This site asks a binder to solve two chemical problems at once. One part is a strand whose backbone can still pair with a new neighbor, lined with side chains of both charges. Beside it lie small and greasy patches that need to be covered without burying unpaired charge. The target is a twin-arginine translocation signal domain-containing protein from Halarchaeum. Everything below, structures and outcomes alike, is computed by a structural model: plausible, but never tested by experiment.

Target sequence: MDRRTLLRGAGTVALAALAGCAGTESAESSLLVASEDFHFDDDGALVVTAVVSNVGDARHGATVVFAPEVNGELVERRIEVELGAHETRAVETTYGDVDEADVSSLELSVSLEDVR

Starting binder sequence: MSDDDYREFEFKFDPDNLDELEQLLKNDDFDKLVEGAEEDDKESRKKILKKHKKEFLEFIKELKKKS

Here is the predicted structure of the unmutated complex.
């Protein structure tokens, strides 16, 4: 009986799956930004979230580029990630110096660079 | 500005359980989806799953296509 119903939250998948076949899997076709969003936490600070997915059979990495434009000013952050086969990763970053009370406009974009 | 002010939440999809995971997500059974996660992470993970439900479902669909 397999009682594990959740994606293992702590990464406890016991299967040591080696990368599938294919020495030609493209990293750029395997990693994608599945979604992006923002919210303000209980302290009013801006939190930006990116959901990045690896649909490939090999481990791939990239730089996640968070690019919120707050009150017309771009406040970029860059975070390195590496995802194993068939993983999805949510990455949140908190702008402690951006307070909801001071935000009149916000436009968010998230992209991947240096995909490998 | 600080590059180290972030959190990561890993979601691994066991190929042997994709149908069950898809069903749980379709039924909004987020408590069961996060049952094995660290207690401190459960609320954040449920929030992420709720907010990005469609994208997680599309990811499961893509994994089924590649199996």

The starting binder uses two elements. Its first strand pairs, backbone to backbone, with the target's Glu92, Ala90 and Thr88 through Arg7, Phe9 and Phe11. Its third helix lies across the target's Ala34, Ser35, Asp37, Val51 and Val55. Each design below changes the template, meaning the best binder so far.

## Design 1: L33F/F56T

Were the binder to carry L33F/F56T, how would it fare against the target relative to the template?

Prediction: Likely far worse, so the template stays. In the template, Phe56 on helix 3 rests against the target's Thr88, while Leu33 on helix 2 only grazes Leu7. With both changed, the model finds no reliable way to dock the binder. Thr56 is smaller and less greasy, which may cost contact, but the two changes can't be separated.

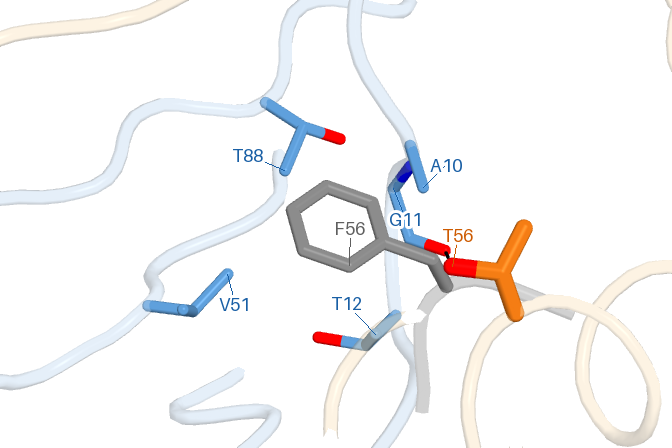
Close-up of F56T near the target's Val51 and Thr88, with the old side chain gray, the new one orange and the target's residues blue. Throughout, dashed lines are the polar contacts of just the one model drawn; only those that persist from model to model count as bonds in the text.

## Design 2: E10F/L33F

Would swapping the template for the E10F/L33F design improve our hit against the target?

Prediction: No, a large setback, and the template stays. Glu10, on strand 1, sits awkwardly near the target's Glu87, a like charge, but also forms a salt bridge with Arg89. Phe10 cannot make that bridge, a possible reason for the loss. Again the docking is unreliable, and L33F may share the blame.

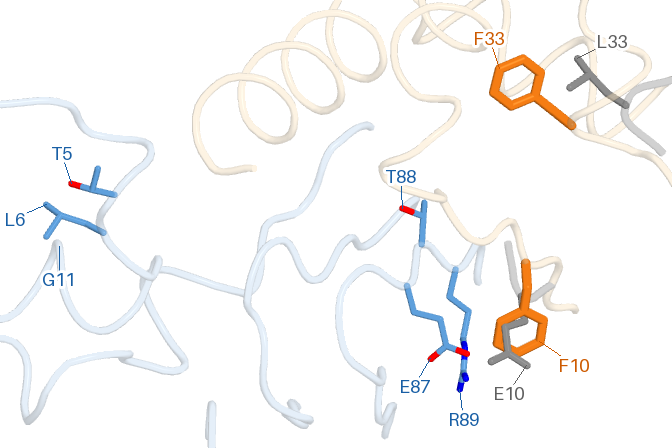
Close-up of E10F and L33F, with the target's Leu6, Glu87, Thr88 and Arg89 among the residues drawn.

## Design 3: L21Y

Is L21Y a neutral change as far as binding goes?

Prediction: No, it's beneficial, and Tyr21 joins the template. Position 21 is on helix 1, and neither Leu nor Tyr there holds a steady contact with the target. The binder does settle into a somewhat different pose, but the contacts don't explain the gain.

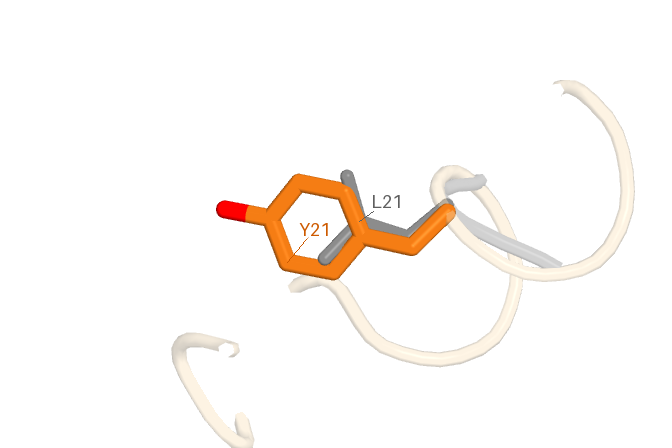
Close-up of L21Y, with the old binder laid onto the new pose; no target residue is close enough to be drawn.

## Design 4: D3P/E62I

Is it true that D3P/E62I would leave binding to the target unaffected?

Prediction: No, binding would rise, and both changes are kept. Glu62, on helix 3, has no steady contact; Ile62 rests against the target's Val55, a match of greasy side chains that may help. Pro3, in the leading loop, touches nothing steadily, as Asp3 did before it. Elsewhere, Phe13 gains backbone pairing with His86, and Leu63 reaches Val55, while Phe59 loses Thr88. The gain belongs to the pair.

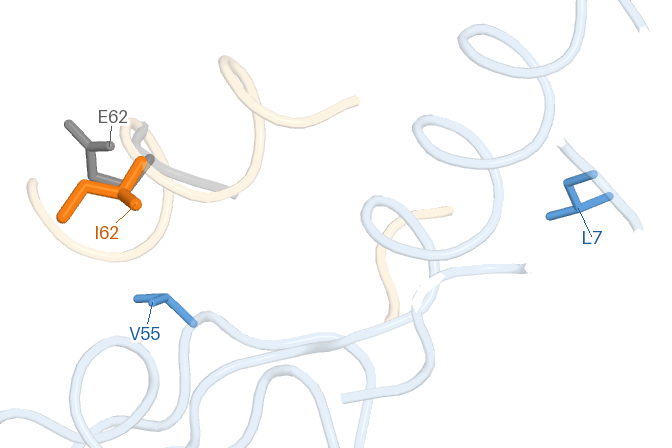
Close-up of E62I beside the target's Leu7 and Val55.

## Design 5: D5Y

Tell me if D5Y compromises binding.

Prediction: Yes, binding is compromised, and Asp5 stays. This loop residue uses its backbone to hold the target's Thr93 and Thr94. Tyr5 shifts both backbone links to Thr94 and lays its ring there. Nearby, Asp4 gains a salt bridge with Arg77, but Tyr6 loses its contact with Thr93. With contacts both won and lost, the list doesn't settle why the design does worse.

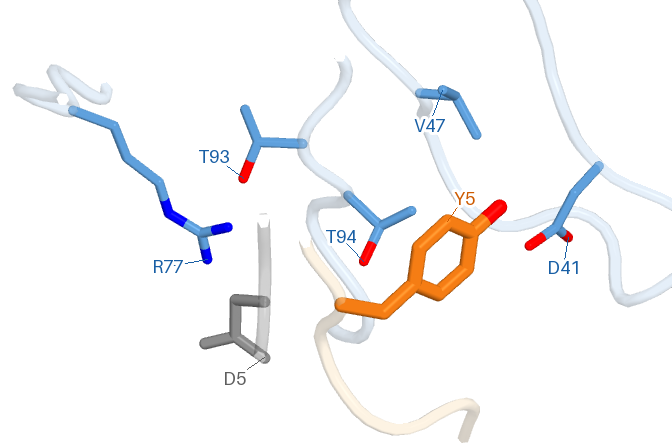
Close-up of D5Y, with the target's Arg77, Thr93 and Thr94 among the residues drawn.

## Design 6: I48T

Were the binder to carry I48T, how would it fare against the target relative to the template?

Prediction: Likely far worse, and Ile48 stays. On helix 3, Ile48 sits snugly against the target's Ala90; Thr48 only grazes it, and Phe11 also loses its contact with Thr88. The likely reason is that Thr is smaller and more polar, a poor trade beside a greasy neighbor.

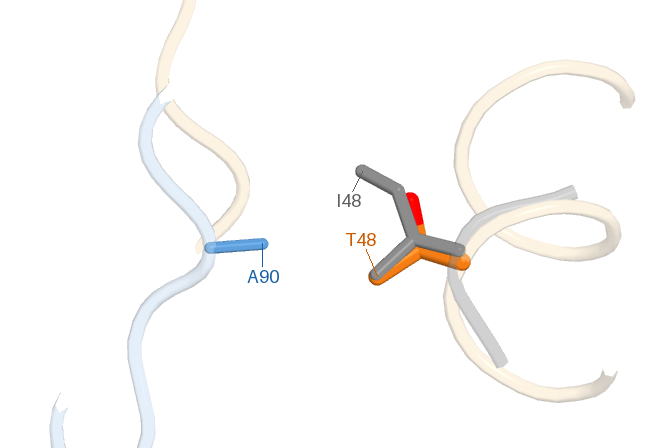
Close-up of I48T beside the target's Ala90.

## Design 7: E8G/P15I/K51L/I62P

Would swapping the template for the E8G/P15I/K51L/I62P design improve our hit against the target?

Prediction: No, a large setback, and none of the four is kept. In the template, Glu8 bridges to the target's Arg89, Lys51 bridges to Asp37, Pro15 touches His86 and Ile62 covers Val55. The new binder has no reliable docked pose. Gly8 and Leu51 cannot form those salt bridges, a plausible contribution, but no single change can be blamed.

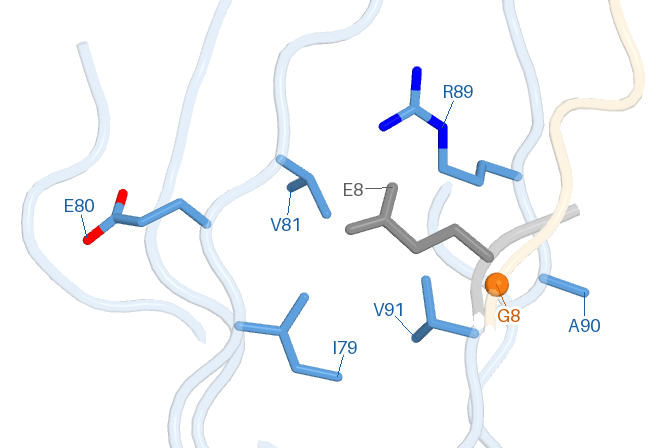
Close-up of E8G, with the target's Ile79, Arg89 and Val91 among the residues drawn.

## Design 8: E55K

Is E55K a neutral change as far as binding goes?

Prediction: No, it's detrimental, and Glu55 stays. This helix 3 position touches the target's Ala34 and Ser35 before and after, even though its charge flips. The differences lie elsewhere: Phe13 loses its backbone pairing with His86 and Leu63 loses Val55, while Phe59 regains Thr88. Those losses may outweigh the gain.

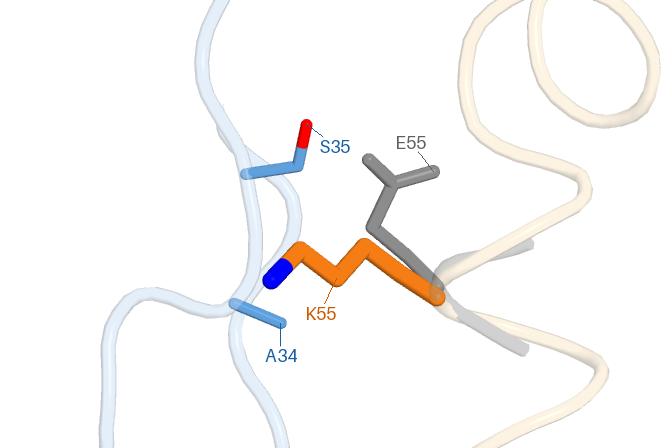
Close-up of E55K beside the target's Ala34 and Ser35.

## Design 9: F11R

Is it true that F11R would leave binding to the target unaffected?

Prediction: No, binding would drop sharply, and Phe11 stays. In the middle of strand 1, Phe11 pairs its backbone with the target's Thr88 and rests its ring there too. With Arg11 the model no longer docks the binder reliably. A likely reason is that a charged side chain is a poor substitute for a greasy aromatic one here.

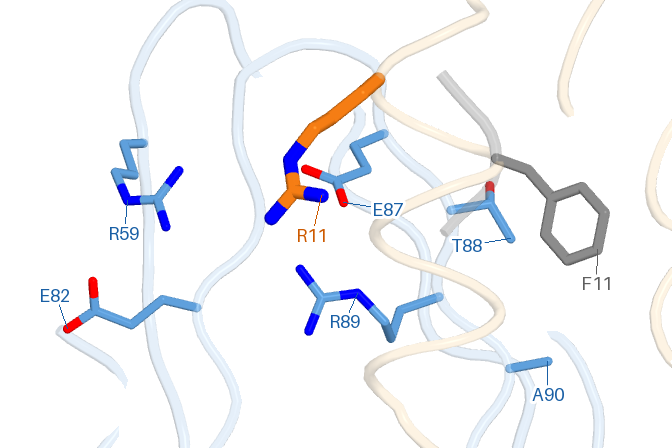
Close-up of F11R, laid onto the earlier design's pose, with the target's Glu87, Thr88 and Ala90 among the residues drawn.

## Design 10: E10S/P15D/R45F/E55F

Tell me if E10S/P15D/R45F/E55F compromises binding.

Prediction: Yes, binding is badly compromised, and the template stays. Ser10 hydrogen-bonds to the target's Glu87, and Phe55 still covers Ala34. Yet Asp15 only grazes His86, Phe45 finds no steady contact, and the binder loses Ile48 against Ala90, Lys51 against Asp37 and Phe13's pairing with His86. Those losses may explain the fall, but not which change causes it.

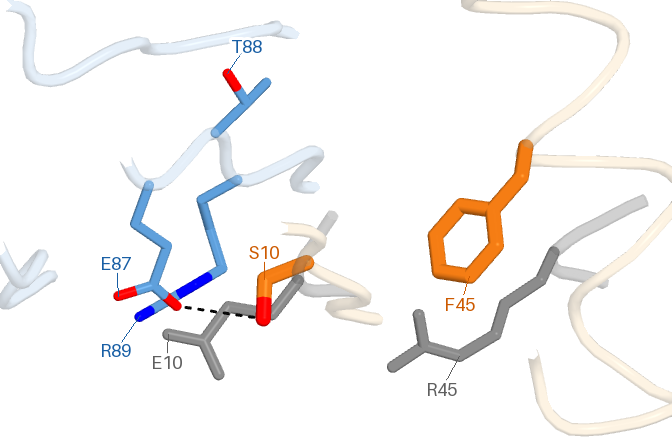
Close-up of E10S and R45F, with the target's Glu87, Thr88 and Arg89 drawn.

## Design 11: F11W

Were the binder to carry F11W, how would it fare against the target relative to the template?

Prediction: Likely on par, so the template stays as it is. Trp11 keeps the backbone pairing with the target's Thr88, while its side chain rests on Ala90 instead of Thr88. One large aromatic replaces another, which may be why little changes.

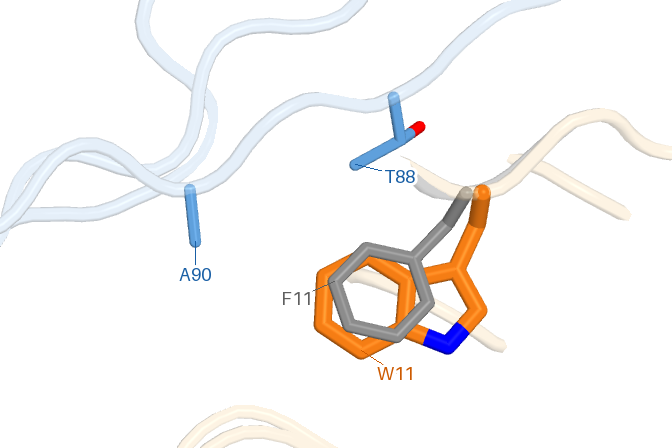
Close-up of F11W beside the target's Thr88 and Ala90.

## Design 12: E10S

Would swapping the template for the E10S design improve our hit against the target?

Prediction: Yes, an improvement, and Ser10 joins the template. Glu10 sits against the target's Glu87 with the same charge. Ser10 hydrogen-bonds to both Glu87 and Arg89, though Phe11 loses its side-chain contact with Thr88. Removing the like charge is the probable benefit.

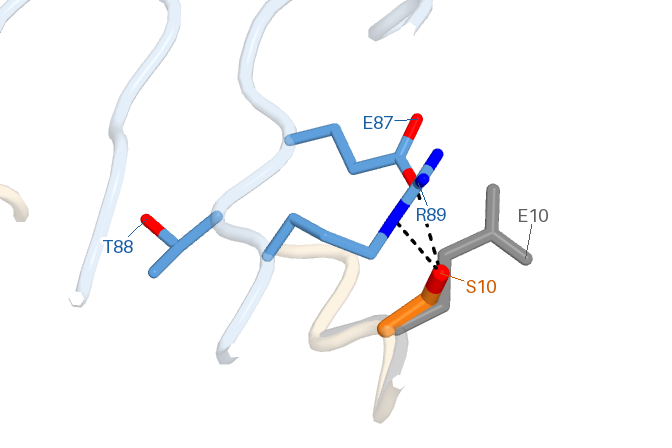
Close-up of E10S beside the target's Glu87, Thr88 and Arg89.

## Design 13: F11W/L63S

Is F11W/L63S a neutral change as far as binding goes?

Prediction: No, it's detrimental, and neither change is kept. Trp11 again pairs with the target's Thr88 and leans on Ala90. On helix 3, Leu63 covers Val55 and His86, whereas Ser63 only grazes Val55. That lost greasy cover may be the cause, since F11W alone was about neutral, though in a template that still had Glu10.

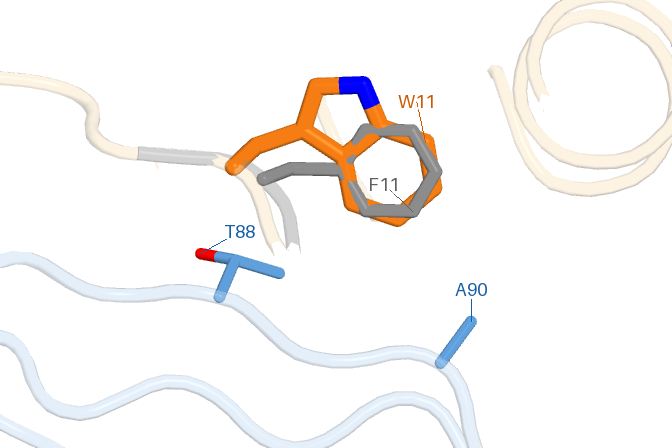
Close-up of F11W beside the target's Thr88 and Ala90.

## Design 14: R7V/K51R/F59D/L63I

Is it true that R7V/K51R/F59D/L63I would leave binding to the target unaffected?

Prediction: No, binding would drop sharply, and the template stays. Val7 keeps its backbone pairing with the target's Glu92 but loses the salt bridge. Arg51 trades Asp37 for Glu92. Phe59 covers a broad patch from Ser53 to Val55 and His86 to Glu87; Asp59 only hydrogen-bonds to Ser53 and Thr88. Ile63 keeps His86 but not Val55. The lost greasy cover may matter, but the four changes can't be told apart.

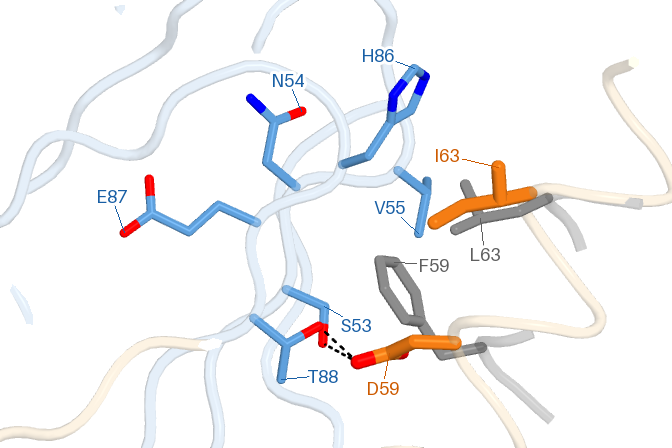
Close-up of F59D and L63I, with the target's Ser53, Val55, His86 and Thr88 among the residues drawn.

## Design 15: D5Y

Tell me if D5Y compromises binding, now that the template carries Ser10.

Prediction: Yes, binding is compromised, and Asp5 stays. Tyr5 keeps its backbone pairing with the target's Thr94 and rests its ring there, but the backbone link to Thr93 goes. The pose shifts slightly: Asp4 gains Arg77, while Tyr6 lets go of Phe66 and Arg78. As before, the mixed contacts leave the cause open.

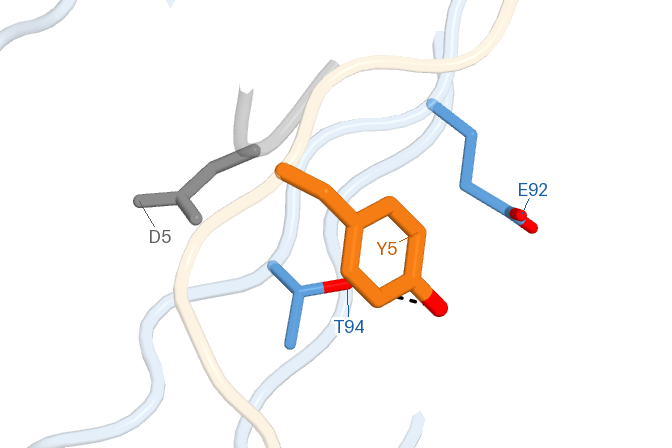
Close-up of D5Y beside the target's Glu92 and Thr94, with the old binder laid onto the new pose.

## Design 16: F9Y

Were the binder to carry F9Y, how would it fare against the target relative to the template?

Prediction: Likely on par, so Phe9 stays. Tyr9, on strand 1, keeps the backbone pairing with the target's Ala90. The binder moves a little and Arg7 loses its salt bridge with Glu92. Tyr is still a large aromatic, which may explain the small effect.

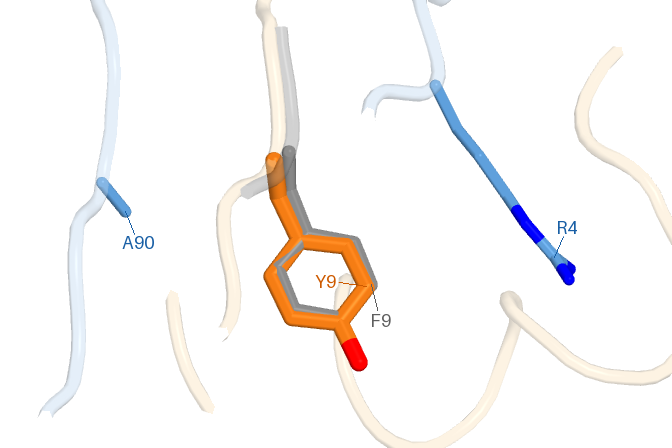
Close-up of F9Y beside the target's Arg4 and Ala90, with the old binder laid onto the new pose.

## Design 17: D5Y/F9Y/K12N/F59H

Would swapping the template for the D5Y/F9Y/K12N/F59H design improve our hit against the target?

Prediction: Yes, an improvement, and all four changes are kept. Tyr5 and Tyr9 hold the target's Thr94 and Ala90 as they did singly, and Asn12 only grazes Glu87. His59 still covers Ser53, Val55 and His86, and adds hydrogen bonds to Thr88 and to the backbone of His86. Those polar links may help. But D5Y alone did worse and F9Y alone about the same, while K12N and F59H were never tried alone, so the credit stays with the set.

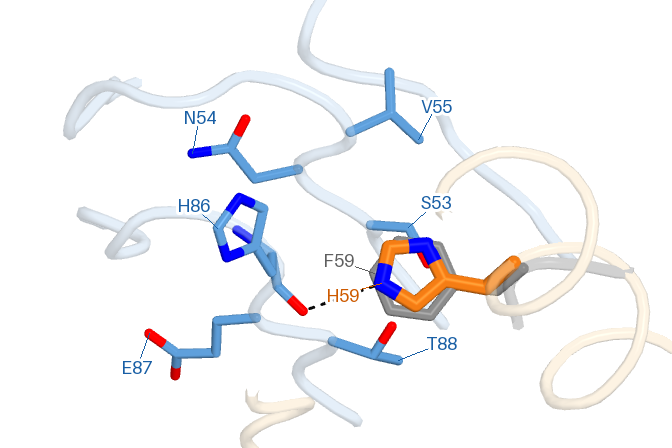
Close-up of F59H, with the target's Ser53, Val55, His86 and Thr88 among the residues drawn.

## The best design and what this target wants

The last design is the best overall, predicted to be far better than the start. It carries D3P, D5Y, F9Y, E10S, K12N, L21Y, F59H and E62I.

Final binder sequence: MSPDYYREYSFNFDPDNLDEYEQLLKNDDFDKLVEGAEEDDKESRKKILKKHKKEFLEHIKILKKKS

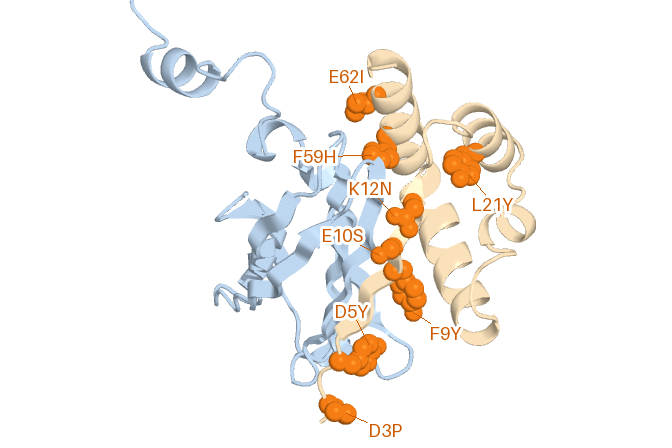
The whole final complex, with the target pale blue, the binder pale orange, and the side chains that differ from the start as orange spheres.

The predictions favor a binder strand that pairs with the target's Thr88, Ala90 and Glu92 through positions 11, 9 and 7. Position 11 wants a large aromatic: Phe and Trp score alike alone, while Arg is predicted to be very costly. Position 9 accepts Phe or Tyr. Position 10, between Glu87 and Arg89, favors small, polar Ser over Glu; Phe there appears only in a failed pair.

On helix 3, position 48 needs a greasy side chain against Ala90, since Thr alone is predicted to cost a great deal. Position 55 does better with Glu than Lys. Ile62 and Leu63 cover Val55, and the designs that replace either one fare worse, though always alongside other changes. Lys51 faces Asp37, and both designs that alter it fail, again in company. At position 59, His belongs to a winning set and Asp to a losing one, so neither is proven alone.

What to avoid, then, is a charge at position 11, a like charge beside Glu87, and lost greasy cover at Ala90. Two cautions remain. Tyr5 is predicted to hurt alone yet sits in the best design, so its value seems to depend on its partners. And Tyr21 helps without touching the target, a reminder that contacts don't explain everything.